Mutating a minibinder against IorB

The target was the indolepyruvate oxidoreductase subunit IorB from Desulfurella.

Target sequence, possibly a single domain of the subunit: MNKSIIFCGVGGDGIITASNICANALLRANFDVKKSEVHGMSQRGGSVNAFLIYGKKVYSLLPAKASVDYMFASEKLEALRSVDYMNEASIALINDRIVPIVGAKIDQDEINQYLNSFPFEQNIINFNEVAKLHNMQKGVNTIMLGYFSKIIEIDKKHFTRAIADTLNPKLIDINIEAFEIGLNLS

Starting binder sequence: MTEKEAKDYYLAEIHKFYGAALKKARDAIANAKPEDKEFFEEIYKKLWVLYANQPVELFFDGPDNVDYAGYFGKGKALTEAMKFPGKQ

Predicted complex (target, then binder):
């Protein structure tokens, strides 16, 4: 049976790069993979979503609402915007961070209450703080991918090879280190 | 009853209501004849989408925000809000 992933975040969060690494890791794990990108110029100056569908044979480019198995979210408001893609069996990894909307008043406790009330597994971790503690502030998404590899149950070797295939050669070693940091988080 | 208490009560009742409806939909899928499973799966998906959109509209739709409910739950309305980066 095919599985699907939604990647969501704001512009500059590296969502496209993260989804490319993940797609390449899945290809290296011998899955058929299709990927679609939606660029929201109408959202906070550049909101980004990417969808992956993978399995033995993939015919579709986009998952249906209420059908997505996994979420990778770099920011909580973008996670909340995509909850209608999830279902009760879904598992999410969400960076514990809220990027305010310019000119809007946002009660973070209300956002947290809304998000936390939905009945699917949510792994909410402050990956920006993890990155800061390891002097890896530019590697937040790769740290997240390390943790995410455990959620989607894909062997780390496929991700480390995908990092080498996707990133500039001088960024490979530091990003493999970032991946290992996320992989080893409890 | 304070406003916060009313919001908390309403949020709890929404999740209770849709939780029960989703459970019934799951039970219908599990008990369905093979030829009927797709029908009940579509009902579950529609219920989930309705549920996913209700709490956002309750807490974020306000007169002083540019389509704030669309930002959190309505793709079309959100697209129109993002086209509103300033004066029109």
């Amino acid at each position: 049976m095919n599985k699907s992933i939604i990647f969501c975040g704001v512009g500059g969060d590296g969502i496209i790069t993260a989804s490319n690494i993940c797609a390449n890791a899945l290809l290296r794990a011998n899955f058929d993979v299709k990927k679609s990108e939606v660029h929201g110029m109408s959202q906070r100056g550049g909101s980004v979503n990417a969808f992956l569908i993978y399995g033995k044979k993939v015919y579709s480019l986009l998952p249906a609402k209420a059908s997505v198995d996994y979420m990778f979210a770099s920011e909580k408001l973008e996670a909340l915007r995509s909850v209608d893609y999830m279902n009760e069996a879904s598992i999410a990894l969400i960076n514990d961070r809220i990027v305010p909307i310019v000119g809007a008043k946002i009660d973070q406790d209300e956002i947290n209450q809304y998000l936390n009330s939905f009945p699917f597994e949510q792994n909410i971790i402050n990956f920006n703080e993890v990155a800061k503690l390891h002097n890896m502030q530019k590697g937040v998404n790769t740290i997240m991918l390390g943790y995410f590899s455990k959620i989607i149950e894909i062997d780390k070797k496929h991700f480390t090879r995908a990092i080498a295939d996707t990133l500039n050669p001088k960024l490979i070693d530091i990003n493999i280190e970032a991946f290992e940091i996320g992989l080893n988080l409890s | 009853m304070t406003e916060k208490e009313a919001k908390d009560y309403y949020l709890a009742e929404i999740h209770k209501f849709y939780g029960a409806a989703l459970k019934k939909a799951r039970d219908a899928i599990a008990n369905a004849k093979p030829e009927d499973k797709e029908f009940f799966e579509e009902i579950y998906k529609k219920l989930w989408v309705l549920y996913a959109n209700q709490p956002v509209e309750l807490f974020f739709d306000g007169p002083d925000n540019v389509d704030y409910a669309g930002y959190f739950g309505k793709g079309k309305a959100l697209t129109e809000a993002m086209k509103f980066p300033g004066k029109q």

Every structure described here, and every gain, loss or tie, was estimated by computation and not measured.

Trial 1 made the binder mutations F72->R and K83->N, both in helix 3. F72 had grazed target R81, and K83 had no lasting contact. By the model's reckoning, the variant was a far weaker binder than its parent, the starting design. It could not be placed reliably on the target, and the sparse original contacts did not explain why.

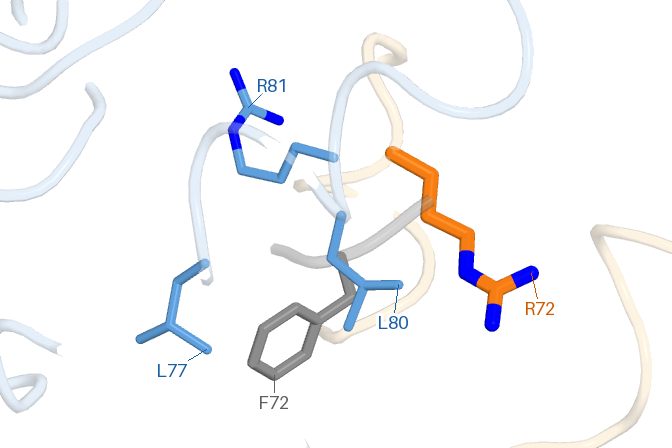
F72->R overlaid on the parent's pose near target L77, L80 and R81, with the old side chain gray, the new one orange and target residues blue. Dashes in these pictures mark polar contacts in a single prediction; only those that persist from model to model count as bonds in the text.

Trial 2 made Y51->E and L58->Y in helix 2. Y51 had rested against target F118 and P119, while L58 had no regular partner. Per the model, the pair probably lowered affinity sharply. No dependable pose emerged, perhaps because a charged carboxylate was a poor substitute for a ring on that nonpolar patch.

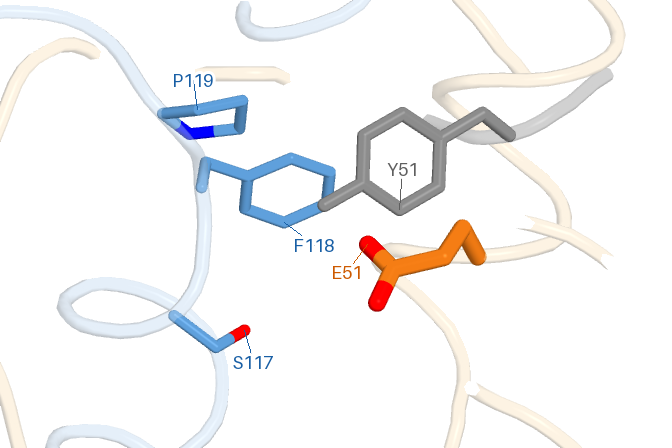
Y51->E overlaid on the parent's pose, with target S117, F118 and P119.

Trial 3 combined A52->K in helix 2 with K83->L. A52 had nestled against target V83 and D84. Applied to the parent, the mutations were predicted to disfavor binding strongly. The binder's placement became uncertain. Lysine may have been too long for a space that held a methyl group, though its effect was not isolated.

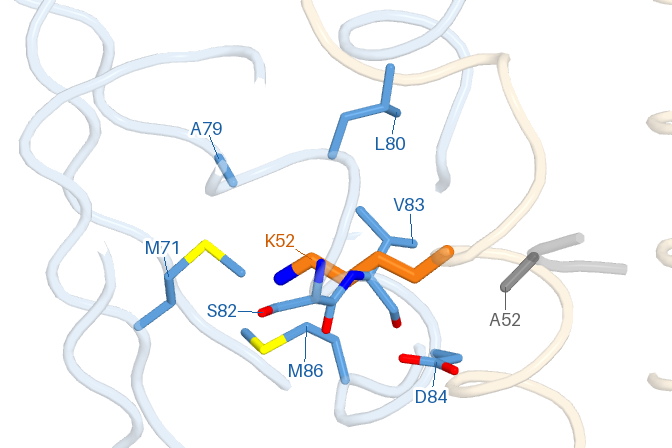
A52->K overlaid on the parent's pose, near target L80, V83, D84 and M86.

Trial 4 paired L22->I in helix 1 with K83->R. L22 had leaned on target E88. The variant was computed to be a much weaker binder than the parent. It had no trustworthy pose, and the original contacts offered little reason for so large an effect from two conservative mutations.

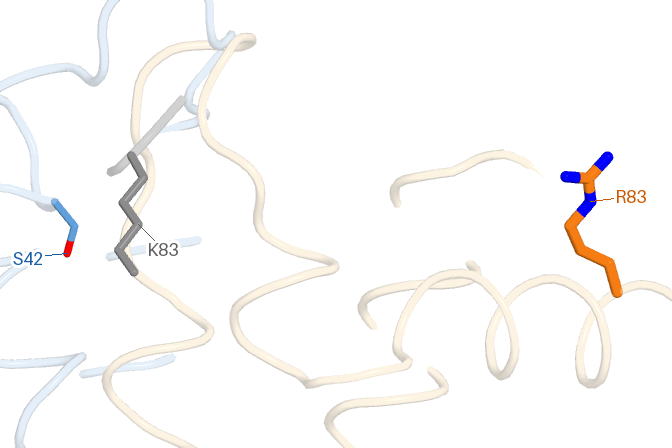
K83->R overlaid on the parent's pose, with target S42.

Trial 5 made L22->F, again beside target E88, and L78->A, at a helix 3 position without a stable contact. According to the model, affinity probably fell steeply. With no reliable structure, the cause stayed open, although replacing either leucine might have disturbed the packing of the binder's own helices.

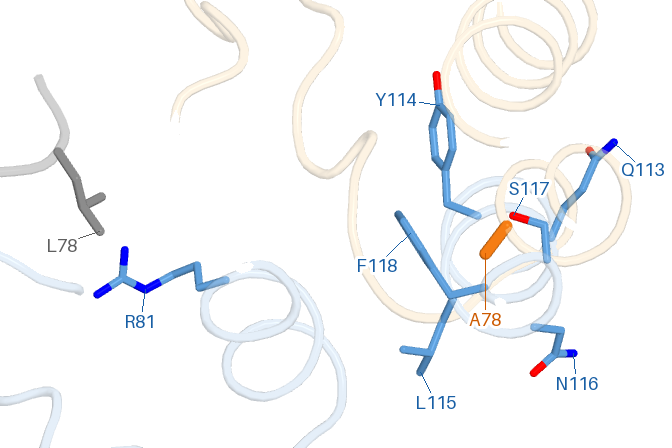
L78->A overlaid on the parent's pose, with target R81 and Q113 through F118.

Trial 6 made P55->K and F60->L in helix 2. P55 had lain against target Y114, and F60 against target I111. Applied to the parent, these mutations were predicted to favor binding strongly, and the variant became the new parent.

The binder shifted on the target. K55 hydrogen-bonded to both the backbone and side chain of target S117 and lay along target F118, while L60 met target R81. Binder A52, L58 and F59 gained contacts with target F118, Y114 and L80, respectively. Meanwhile binder H15 let go of target S117, and binder Y51 of target P119. Proline lacks the backbone NH used in helical hydrogen bonding, so lysine plausibly relaxed the helix as well as reaching a polar partner. Neither mutation was tested alone, however, so the credit belonged to the pair.

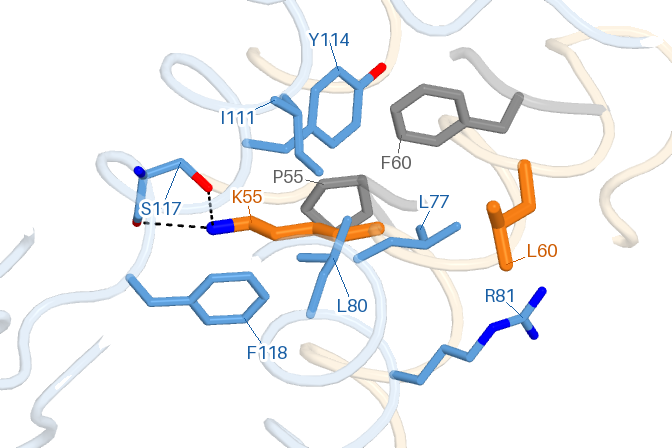
P55->K and F60->L, with target R81, I111, Y114, S117 and F118.

Trial 7 made R26->I in helix 1 and V56->R in helix 2. R26 had formed a salt bridge with target E88, and V56 had touched target L80. By the model's reckoning, the variant was about as good a binder as the parent, which was retained. I26 hardly reached target E88, and binder Y44 lost its hold on that side chain. R56, however, formed a salt bridge with target D84 and hydrogen-bonded to the backbone of target R81. One ion pair may have paid for the loss of another.

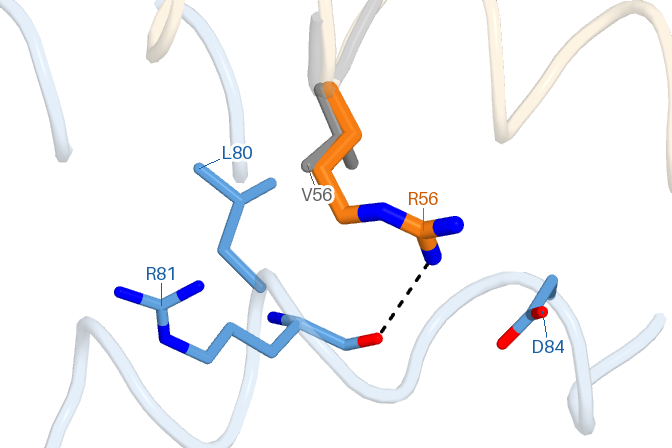
V56->R, with target L80, R81 and D84.

Trial 8 made Y51->D and A52->D. Y51 had contacted target F118 and the backbone of S117, and A52 had sat among target V83, D84 and F118. Per the model, the pair probably cut affinity severely. No credible pose remained. Two carboxylates near target D84 would likely have been repelled, as well as costly to bury against nonpolar side chains.

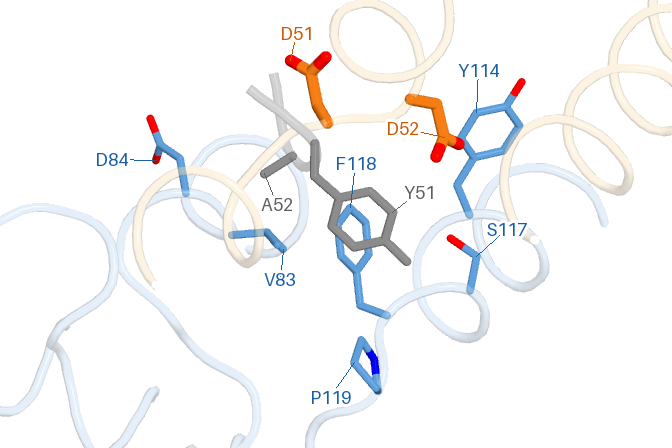
Y51->D and A52->D overlaid on the parent's pose, with target V83, D84, S117 and F118.

Trial 9 made K45->R and F59->H in helix 2. K45 had touched target A66, while F59 had been surrounded by target L77, L80, E110, I111 and Y114. In the prediction, the mutations heavily disfavored binding relative to the parent. R45 still touched target A66. H59 hydrogen-bonded to target E110 and Y114 but gave up the three aliphatic residues, and binder V56 lost target L80. The new hydrogen bonds apparently could not replace hydrophobic burial, though R45 may also have contributed.

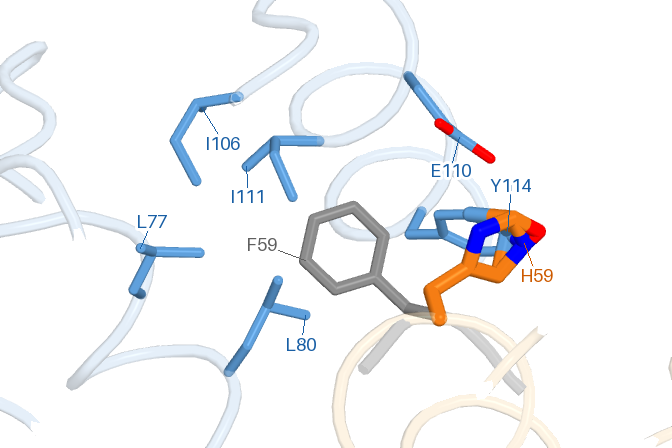
F59->H, with target L77, L80, E110, I111 and Y114.

Trial 10 made K7->F and R26->Q in helix 1. The old residues had formed salt bridges with target E110 and E88, respectively. The variant was modelled to bind about as well as the parent and was not carried forward. F7 settled against target Y114, and Q26 hydrogen-bonded to target E88. Binder Y51 regained target P119, while contacts with target Q113 and some packing around target E88 disappeared. Gains and losses seemed to balance.

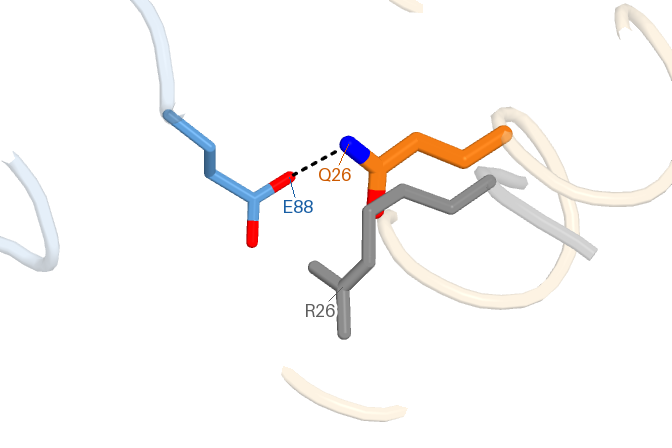
R26->Q, with target E88.

Trial 11 combined L11->K in helix 1 with K45->A. L11 had covered target Q113 and Y114, and K45 had met target A66. The model indicated that affinity probably dropped below the parent's. K11 kept only target Y114, A45 just brushed target K65 and A66, and binder D8 lost its hydrogen bond to target Q113. Thinner packing at either site could have accounted for the decline.

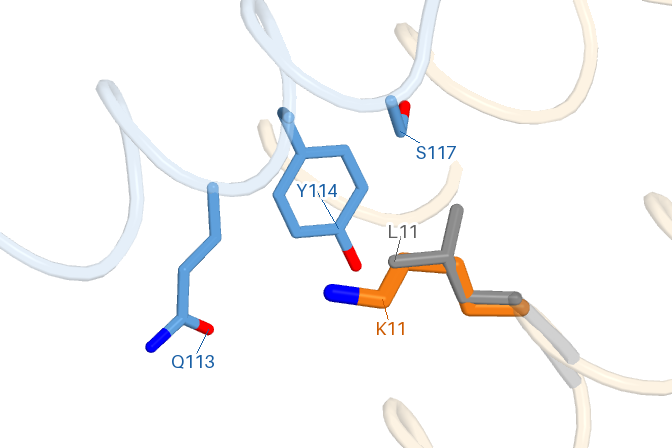
L11->K, with target Q113, Y114 and S117.

Trial 12 made V49->I and L60->F in helix 2, where the old residues had touched target K65 and R81, respectively. Applied to the parent, the pair was predicted to be roughly binding-neutral, so the parent stayed. I49 kept the same partner, and F60 spread across target L77, L80, R81 and I101 without evident benefit. Since phenylalanine could return at little apparent cost, K55 looked the likelier source of the gain in trial 6, although V49->I clouded the comparison.

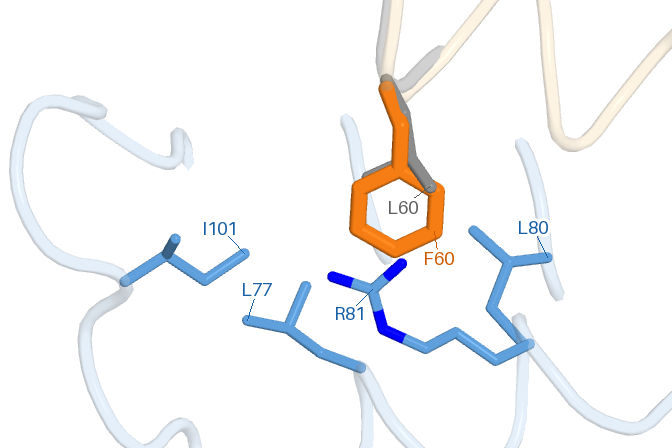
L60->F, with target L77, L80, R81 and I101.

Trial 13 made W48->Y and A52->M in helix 2. W48 had lain among target A66, D84, M86 through E88 and F118 through F120, hydrogen-bonding to the backbone of target V83 and M86. A52 had adjoined target V83, D84 and F118. By the model's reckoning, the variant bound far more weakly than the parent. Y48 reached only target M86, N87 and P119 and made neither hydrogen bond. M52 kept alanine's partners and added target F120, but helix 1 lost contacts with target E88 and Q113. Tyrosine probably could not fill the indole's site, and methionine's bulk may have compounded the problem.

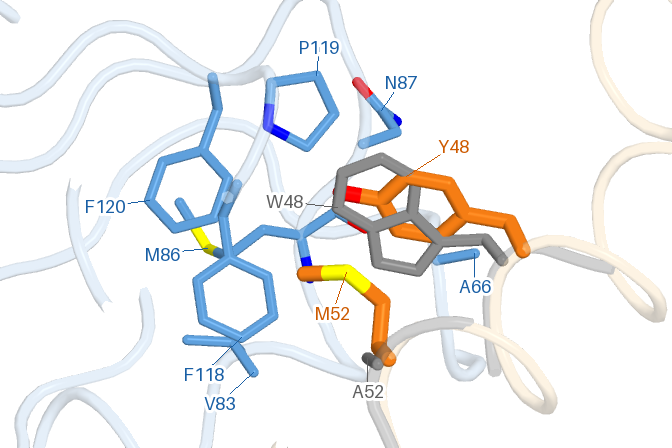
W48->Y and A52->M, with target A66, V83, M86, N87 and F118 through F120.

Trial 14 made K45->A, beside target A66, and A52->L, beside target V83, D84 and F118. Per the model, these probably reduced affinity greatly. No convincing pose was found. K45->A had also appeared in the milder loss of trial 11, which pointed toward crowding by leucine at binder position 52.

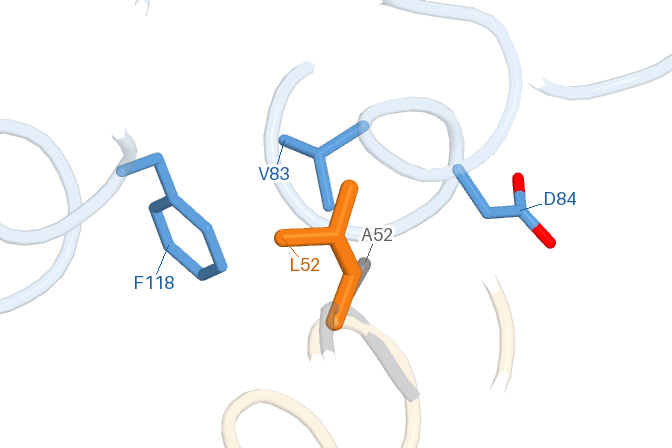
A52->L overlaid on the parent's pose, with target V83, D84 and F118.

Trial 15 made H15->D in helix 1 and Y68->H in helix 3. Neither old residue had a persistent target contact in the parent. The mutations were predicted to favor binding, and both were kept. D15 only skimmed target S117, and H68 still had no regular partner. Elsewhere, binder Y51 and K55 gained packing against target P119 and Y114, respectively, while binder D8 lost its hydrogen bond to target Q113. The new residues' own contacts did not explain the gain, which may have come from a subtle reseating of helix 2.

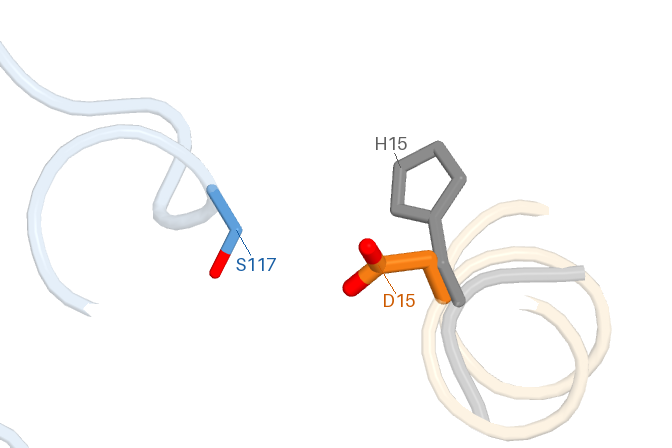
H15->D, with target S117.

This variant was the best design overall. It carried H15->D, P55->K, F60->L and Y68->H, and was predicted to bind far better than the starting design, through a confidently modelled interface.

Final binder sequence: MTEKEAKDYYLAEIDKFYGAALKKARDAIANAKPEDKEFFEEIYKKLWVLYANQKVELFLDGPDNVDHAGYFGKGKALTEAMKFPGKQ

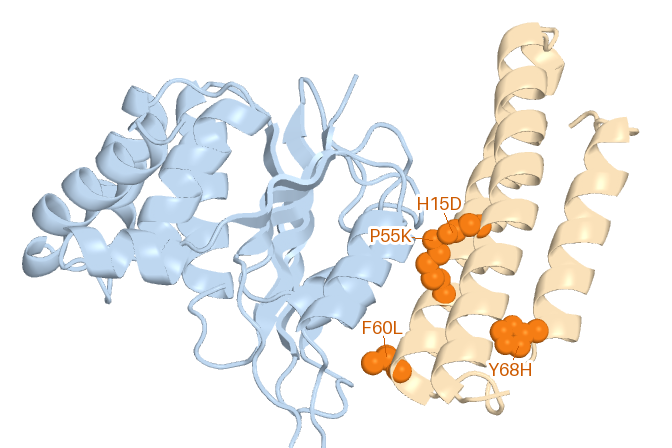
The final complex, with the target pale blue, the binder pale orange and side chains that differ from the start as orange spheres.

Taken together, the predictions favored an interface carried by binder helix 2. They favored tryptophan at position 48, spanning the target loops around M86 and P119 and bonding to the target backbone, and phenylalanine at 59, against target L77, L80 and I111. Between these, they favored an aromatic ring at 51 over target F118 and P119, a small alanine at 52, and lysine at 55 reaching target S117. Binder L11 and K45 appeared to give useful supporting contacts. Position 60 accepted leucine or phenylalanine, and the salt bridges from binder K7 and R26 could be traded for other interactions.

The predictions argued against bulk or charge at binder position 52, an acid at 51, a smaller ring at 48 and a polar ring at 59. Variants altering binder L22 or K83 also fared badly, for unclear reasons. Because every trial changed two residues, each of these single-position preferences remained an inference.